Client: My target is a PadR family transcriptional regulator from Halonotius.

Target sequence: MNDLSAFQRDLLFVVVSLDDPYGLGIKSELEAYQDREINPGQLYPNLNELAERGYLDKQQQDKRTNRYVPTEKTRRELATRRQWEAERLDEQTPEAIAQ

Starting binder: GAKAARDALNDVLKAAKKSDSVREAELNVFDTLNAIYDAGGFAEIAIDEGEGEGETDDEKNIRVMNRWWKKFKKIRKKKEKRAAKKHQ

Backbone model:
Amino acid sequence: MNDLSAFQRDLLFVVVSLDDPYGLGIKSELEAYQDREINPGQLYPNLNELAERGYLDKQQQDKRTNRYVPTEKTRRELATRRQWEAERLDEQTPEAIAQ
Amino acid sequence: GAKAARDALNDVLKAAKKSDSVREAELNVFDTLNAIYDAGGFAEIAIDEGEGEGETDDEKNIRVMNRWWKKFKKIRKKKEKRAAKKHQ
């Protein structure tokens, strides 16, 4: 995970959150989060790299469509990242401040 | 080949121009780009056209794919302008 770009990390969180993680669905969800347009030339090479590195299982759904299913590696590493983020944010929670 | 990829791209853009559904057109174009990208077809188009001195095949593939996506974006923008004008 620490060897990934910020874009690739955001991409993994988006993929895990989708019931049907296909290219256009991934693009649309990530665009909503980043509030910007994401070109196929940024999206597809990064999805392919994540698949090559064992984060995603690229499954051909039909002649044109691929699904990108998160692997066990991804789920484990995102859970660790989420915990790390929560620990940093706990210093800024209203409860922590009131104490 | 390059010809087959270019024909598929022209066909999907032609269909996108005729479509009443921007979302359906976007889905079809996006899926066609993915299929051609996976096959290296955009790099083949660049090579056939004598483009991309100093680029790897992968770099050509990405650059040309984005060029065809830009063509679709122009179609989508025109459709959105027409829809907005009808509401005025």

Consultant: The structures and binding effects, however plausible, are computed rather than measured.

Client: Does Asn34Glu reduce the binder's affinity for the target?

Consultant: No, predicted affinity rises sharply. Asn34, on the binder's helix 2, rests against target Tyr44. Glutamate keeps that contact and adds hydrogen bonds to target Asn66 and Tyr68, probably helped by its longer reach, although binder Thr32 loses its bond to target Arg64. This candidate becomes the reference, the design that further mutations build on and are compared with.

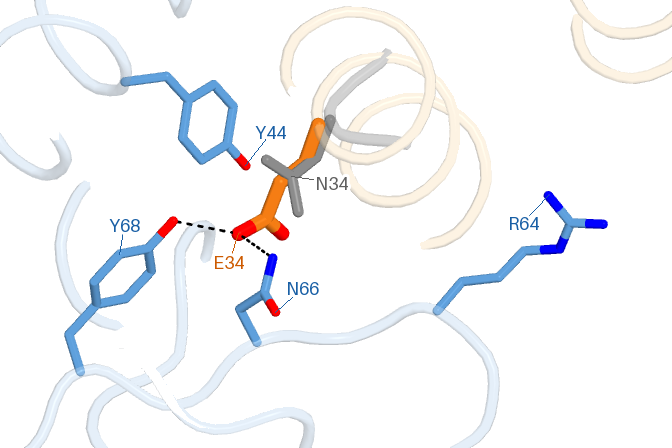
Asn34Glu near target Tyr44, Asn66 and Tyr68, with the old side chain gray, the new one orange and target residues blue. These views use one predicted model apiece and draw its polar contacts as dashes; some don't hold up in repeat predictions, and the text doesn't count them.

Client: Does Gly41Leu + Met65Tyr + Arg76Lys do anything to binding at all?

Consultant: Yes, it greatly weakens predicted binding. In the reference, binder Gly41 on helix 3 has no lasting target contact. On helix 4, Met65 lies against target Pro40 and Tyr44, and Arg76 pairs with target Glu37 near the like-charged Lys27. The candidate cannot be placed reliably on the target, so contacts cannot show which mutation is responsible.

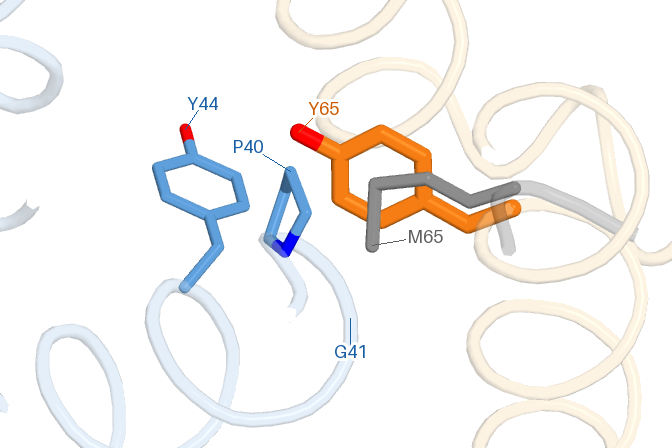
Met65Tyr with target Pro40, Gly41 and Tyr44.

Client: So if I introduce Phe30Met, does binding go down?

Consultant: No, it is predicted to go up substantially. Phe30, on helix 2, touches target Gly23, Leu24, Lys27, Pro40, Leu43 and Tyr44. Methionine gives up Gly23 and Leu43, but its backbone gains a hydrogen bond to Tyr44. A flexible hydrophobic chain may let the helix settle better than a rigid ring does. This becomes the reference.

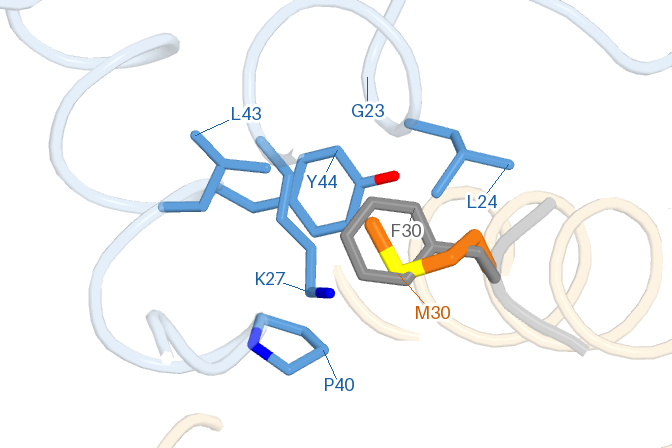
Phe30Met among target Leu24, Lys27, Pro40 and Tyr44.

Client: With Met30Trp + Ile62Val + Lys73Glu, does the binder become less sticky toward the target?

Consultant: Yes, much less sticky in the prediction. Tryptophan touches more of the target than methionine, and Val62 on helix 4 keeps isoleucine's contacts with target Gly41 and Pro45. Lys73Glu, however, replaces a salt bridge to target Glu37 with neighboring negative charges. Repulsion and crowding are both plausible, but their effects cannot be separated here.

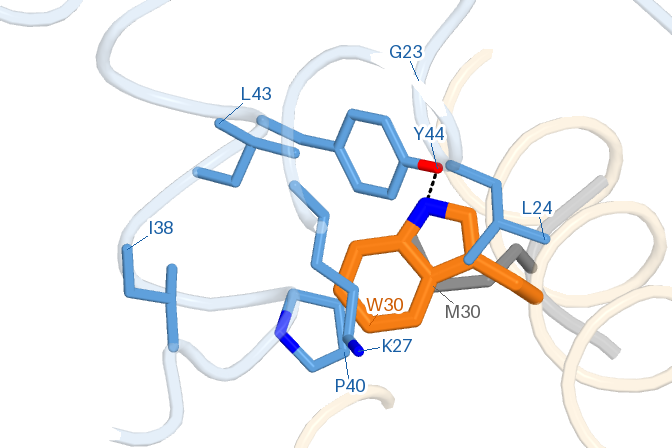
Met30Trp among target Leu24, Lys27, Pro40 and Tyr44.

Client: Should Leu27Gln + Glu34Gln + Tyr37Arg go into the affinity-maturation round?

Consultant: No, it severely undermines modelled binding. Each of these helix 2 positions gives something up: Gln27 loses contact with target Tyr22, Gln34 bonds to target Tyr68 but no longer to Asn66, and Arg37 keeps target Pro45 but leaves Tyr44. The losses may add up.

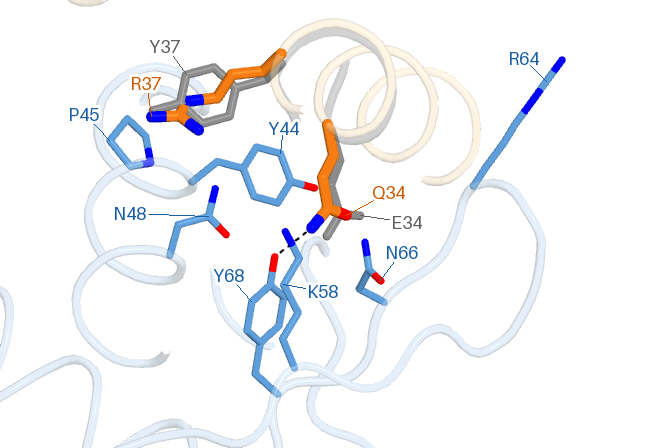
Glu34Gln and Tyr37Arg with target Tyr44, Pro45, Asn66 and Tyr68.

Client: Does Lys73Arg reduce affinity?

Consultant: No, predicted affinity seems steady. Arginine preserves the salt bridge from helix 4 to target Glu37 and also lies against that residue. Binder Trp69 gains a bond to the same glutamate, while Met30 loses target Pro40. Either positive side chain appears to serve, and the reference keeps lysine.

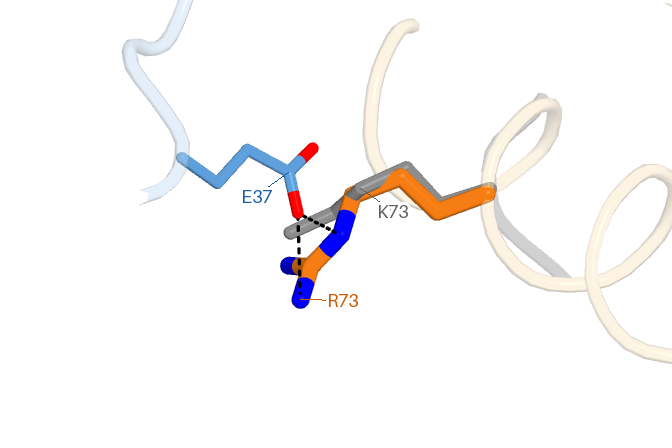
Lys73Arg beside target Glu37.

Client: Does Asp38Asn do anything to binding?

Consultant: Yes, it is expected to weaken it. Asp38, on helix 2, forms a hydrogen bond with target Asn48 and a salt bridge with target Lys58. Asparagine hydrogen-bonds to both, but is neutral, which suggests that the charge matters. The backbone bond from binder Met30 to target Tyr44 also disappears.

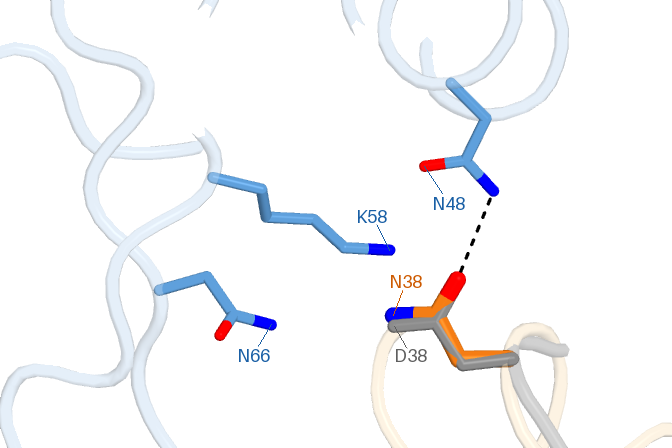
Asp38Asn with target Asn48, Lys58 and Asn66.

Client: If I introduce Met65Gly, does binding go down?

Consultant: Yes, computed binding drops steeply. Methionine covers target Pro40 and Tyr44, whereas glycine only grazes target Gly41. The binder shifts, and other residues lose contacts with target Tyr22, Tyr44 and Pro45. Methionine probably helps seat the whole interface, and glycine may also loosen helix 4.

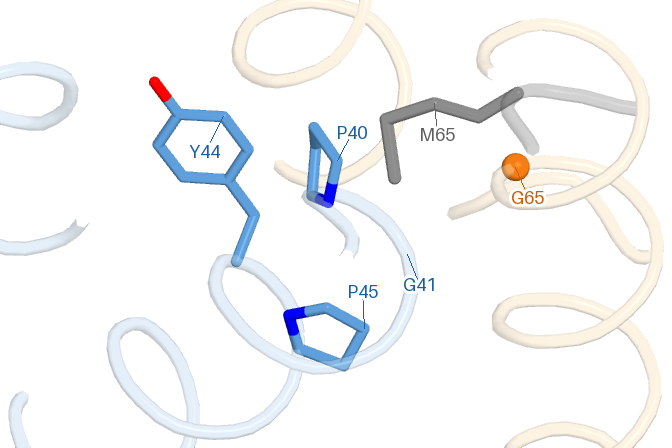
Met65Gly with target Pro40, Gly41 and Tyr44.

Client: Does the Leu27Val variant become less sticky?

Consultant: Yes, it is predicted to be less sticky. The binder's leucine spans target Tyr22 and Leu24, while valine reaches only Leu24. Both side chains are hydrophobic, so the shorter reach is a likely cause.

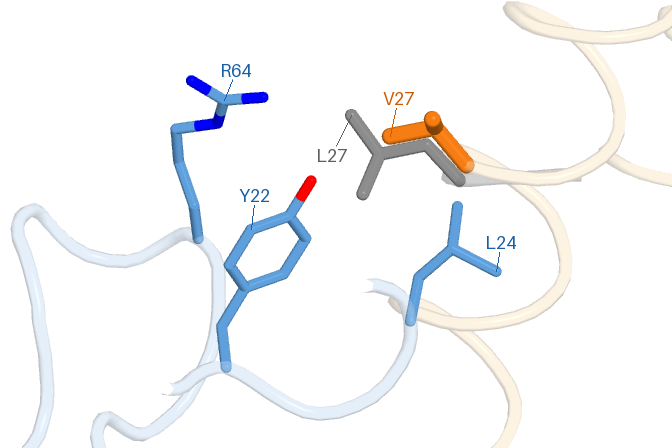
Leu27Val near target Tyr22 and Leu24.

Client: Should Tyr37Phe go into affinity maturation?

Consultant: It is optional, as predicted binding seems unaffected. Either ring sits against target Tyr44 and Pro45, so the hydroxyl looks dispensable. The reference keeps tyrosine.

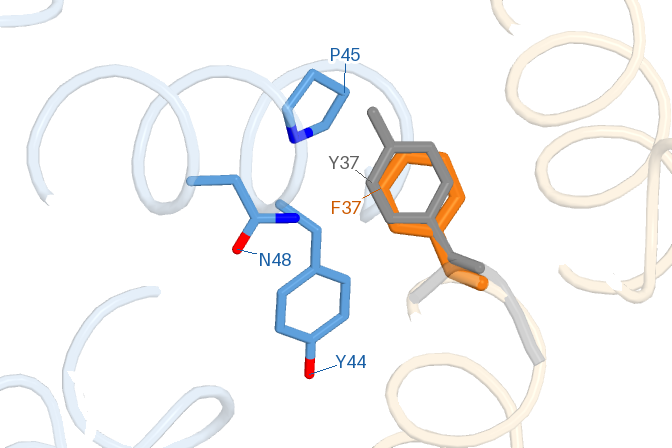
Tyr37Phe beside target Tyr44, Pro45 and Asn48.

Client: Does Ile62Val alone reduce affinity?

Consultant: No, computed affinity is about the same. The smaller valine still touches target Gly41 but lets go of Pro45, apparently at little cost. That points toward Met30Trp or Lys73Glu as the trouble in the earlier combination. Isoleucine stays.

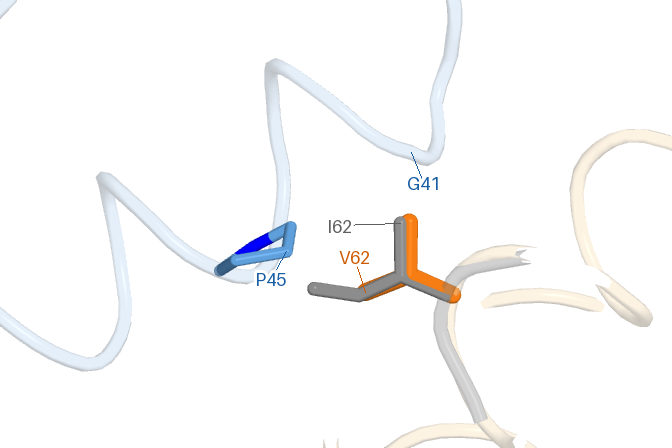
Ile62Val beside target Gly41 and Pro45.

Client: Does Glu34Thr have any effect on binding?

Consultant: Yes, it weakens it greatly in the prediction. Threonine still meets target Tyr44, but the hydrogen bonds to target Asn66 and Tyr68 vanish, and binder Met30 loses target Pro40. Like the original asparagine, threonine seems too short to reach those partners on the target's strand.

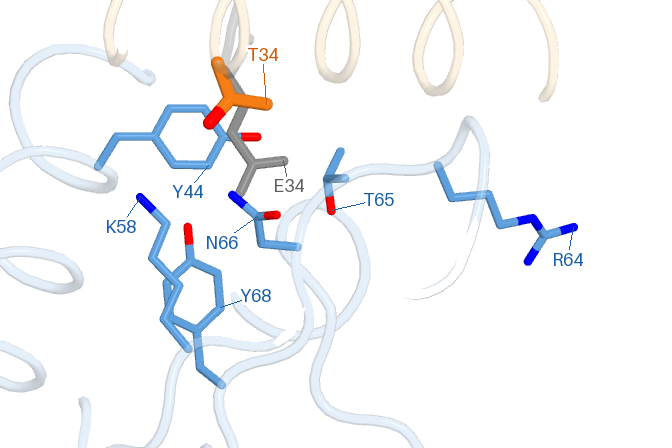
Glu34Thr with target Tyr44, Asn66 and Tyr68.

Client: So if I introduce Leu27Phe + Asp31Asn + Asn66Asp, does binding go down?

Consultant: No, predicted binding goes up. Phe27 offers a broader surface to the same target Tyr22 and Leu24. Position 31, also on helix 2, trades a hydrogen bond to target Thr65 for packing against Arg64. On helix 4, binder Asp66 keeps the bond to the backbone of target Gly41 and adds contact with Asn39, though binder Met30 loses target Pro40. No single mutation can take the credit, and all three enter the reference.

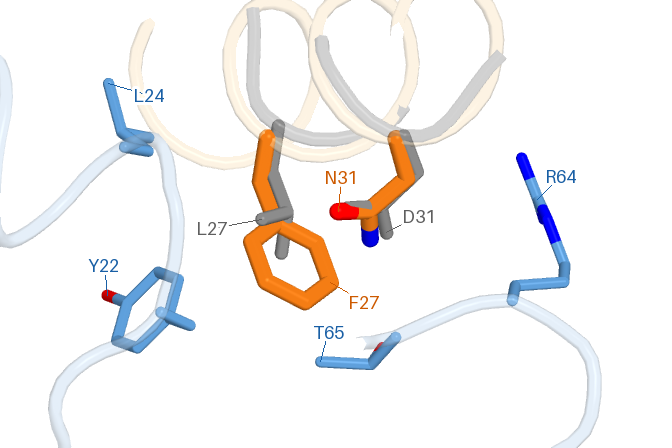
Leu27Phe and Asp31Asn with target Tyr22, Leu24, Arg64 and Thr65.

Client: With Phe27Tyr + Glu34Asn + Ile62Ala, is the binder less sticky?

Consultant: Yes, less sticky as modelled. Tyr27 keeps the ring's contacts, but Asn34 bonds to the backbone of target Arg64 in place of Asn66 and Tyr68, and Ala62 only brushes target Gly41 and Pro45. Losing glutamate is a likely contributor, given the earlier single mutations, though the other changes may matter too.

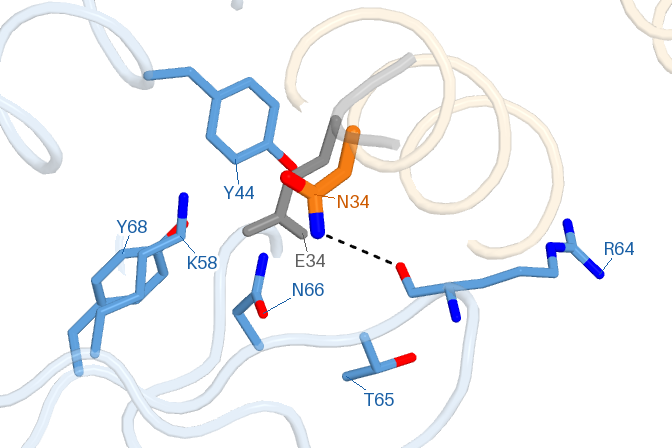
Glu34Asn with target Tyr44, Arg64, Asn66 and Tyr68.

Client: Should Met65Glu go into the maturation round?

Consultant: No, it is predicted to undermine binding badly. Glutamate keeps target Pro40 but loses Tyr44, and neighboring binder Asp66 parts from target Asn39 and Gly41. A charged group is probably a poor replacement for methionine on this largely nonpolar patch.

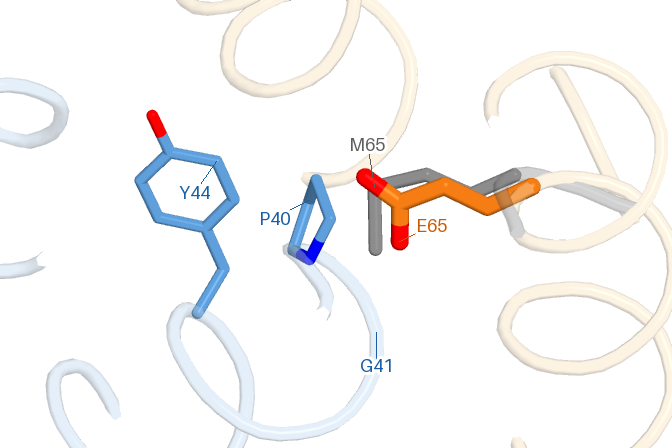
Met65Glu with target Pro40, Gly41 and Tyr44.

Client: Does Phe27Tyr + Met30Tyr + Thr32Ser reduce affinity?

Consultant: Yes, predicted affinity decreases. Tyr27 still meets target Tyr22 and Leu24. Ser32 gains a bond to target Arg64 that threonine lacks, while binder Asn31 loses its contact there. Tyr30 touches the same residues as the starting phenylalanine and likewise lacks the backbone bond to target Tyr44. That fits a preference for methionine, although this candidate does not isolate it.

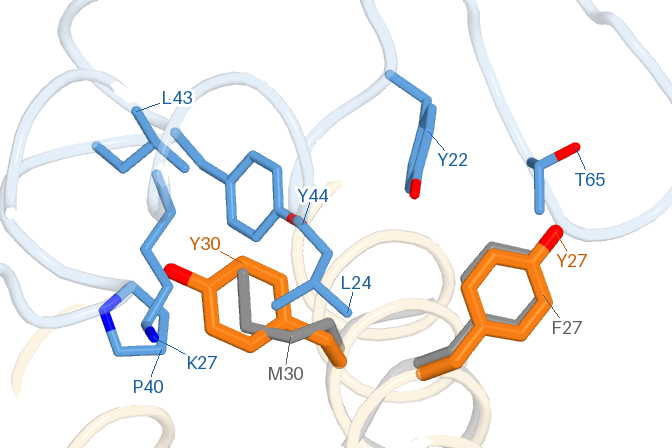
Met30Tyr and Phe27Tyr with target Tyr22, Leu24, Lys27 and Tyr44.

Client: Which design comes out best overall?

Consultant: The one carrying Leu27Phe + Phe30Met + Asp31Asn + Asn34Glu + Asn66Asp. It is predicted to bind far better than the start, with a confidently modelled interface.

Its sequence: GAKAARDALNDVLKAAKKSDSVREAEFNVMNTLEAIYDAGGFAEIAIDEGEGEGETDDEKNIRVMDRWWKKFKKIRKKKEKRAAKKHQ

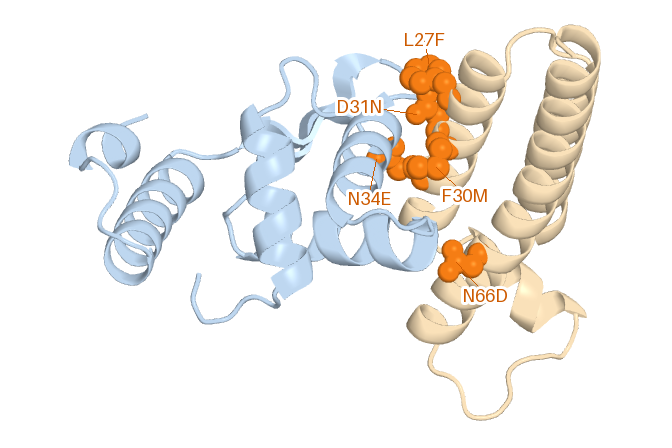
The whole final complex, with the target pale blue, the binder pale orange and side chains that differ from the start as orange spheres.

Client: What does this target want from a binder?

Consultant: The predictions favor hydrophobic packing from helices 2 and 4 around target Leu24, Pro40 and Tyr44, supported by well-placed polar groups. The clearest preferences in the binder are for Glu34, which reaches target Asn66 and Tyr68, for flexible Met30, and for Met65 against target Pro40 and Tyr44.

They also favor a hydrophobic residue at binder position 27 large enough to reach target Tyr22, a negative charge at 38 facing target Lys58, and probably a positive one at 73 facing target Glu37. Binder Asn31 and Asp66 are supported only together with Phe27. There is room for tyrosine or phenylalanine at 37, isoleucine or valine at 62, and lysine or arginine at 73.

The predictions argue against shortening the side chains at 27 or 34, neutralizing 38, or putting glycine or glutamate at 65. Aromatic rings at 30 also look unfavorable even though they touch more of the target, so extra contact alone is a poor guide.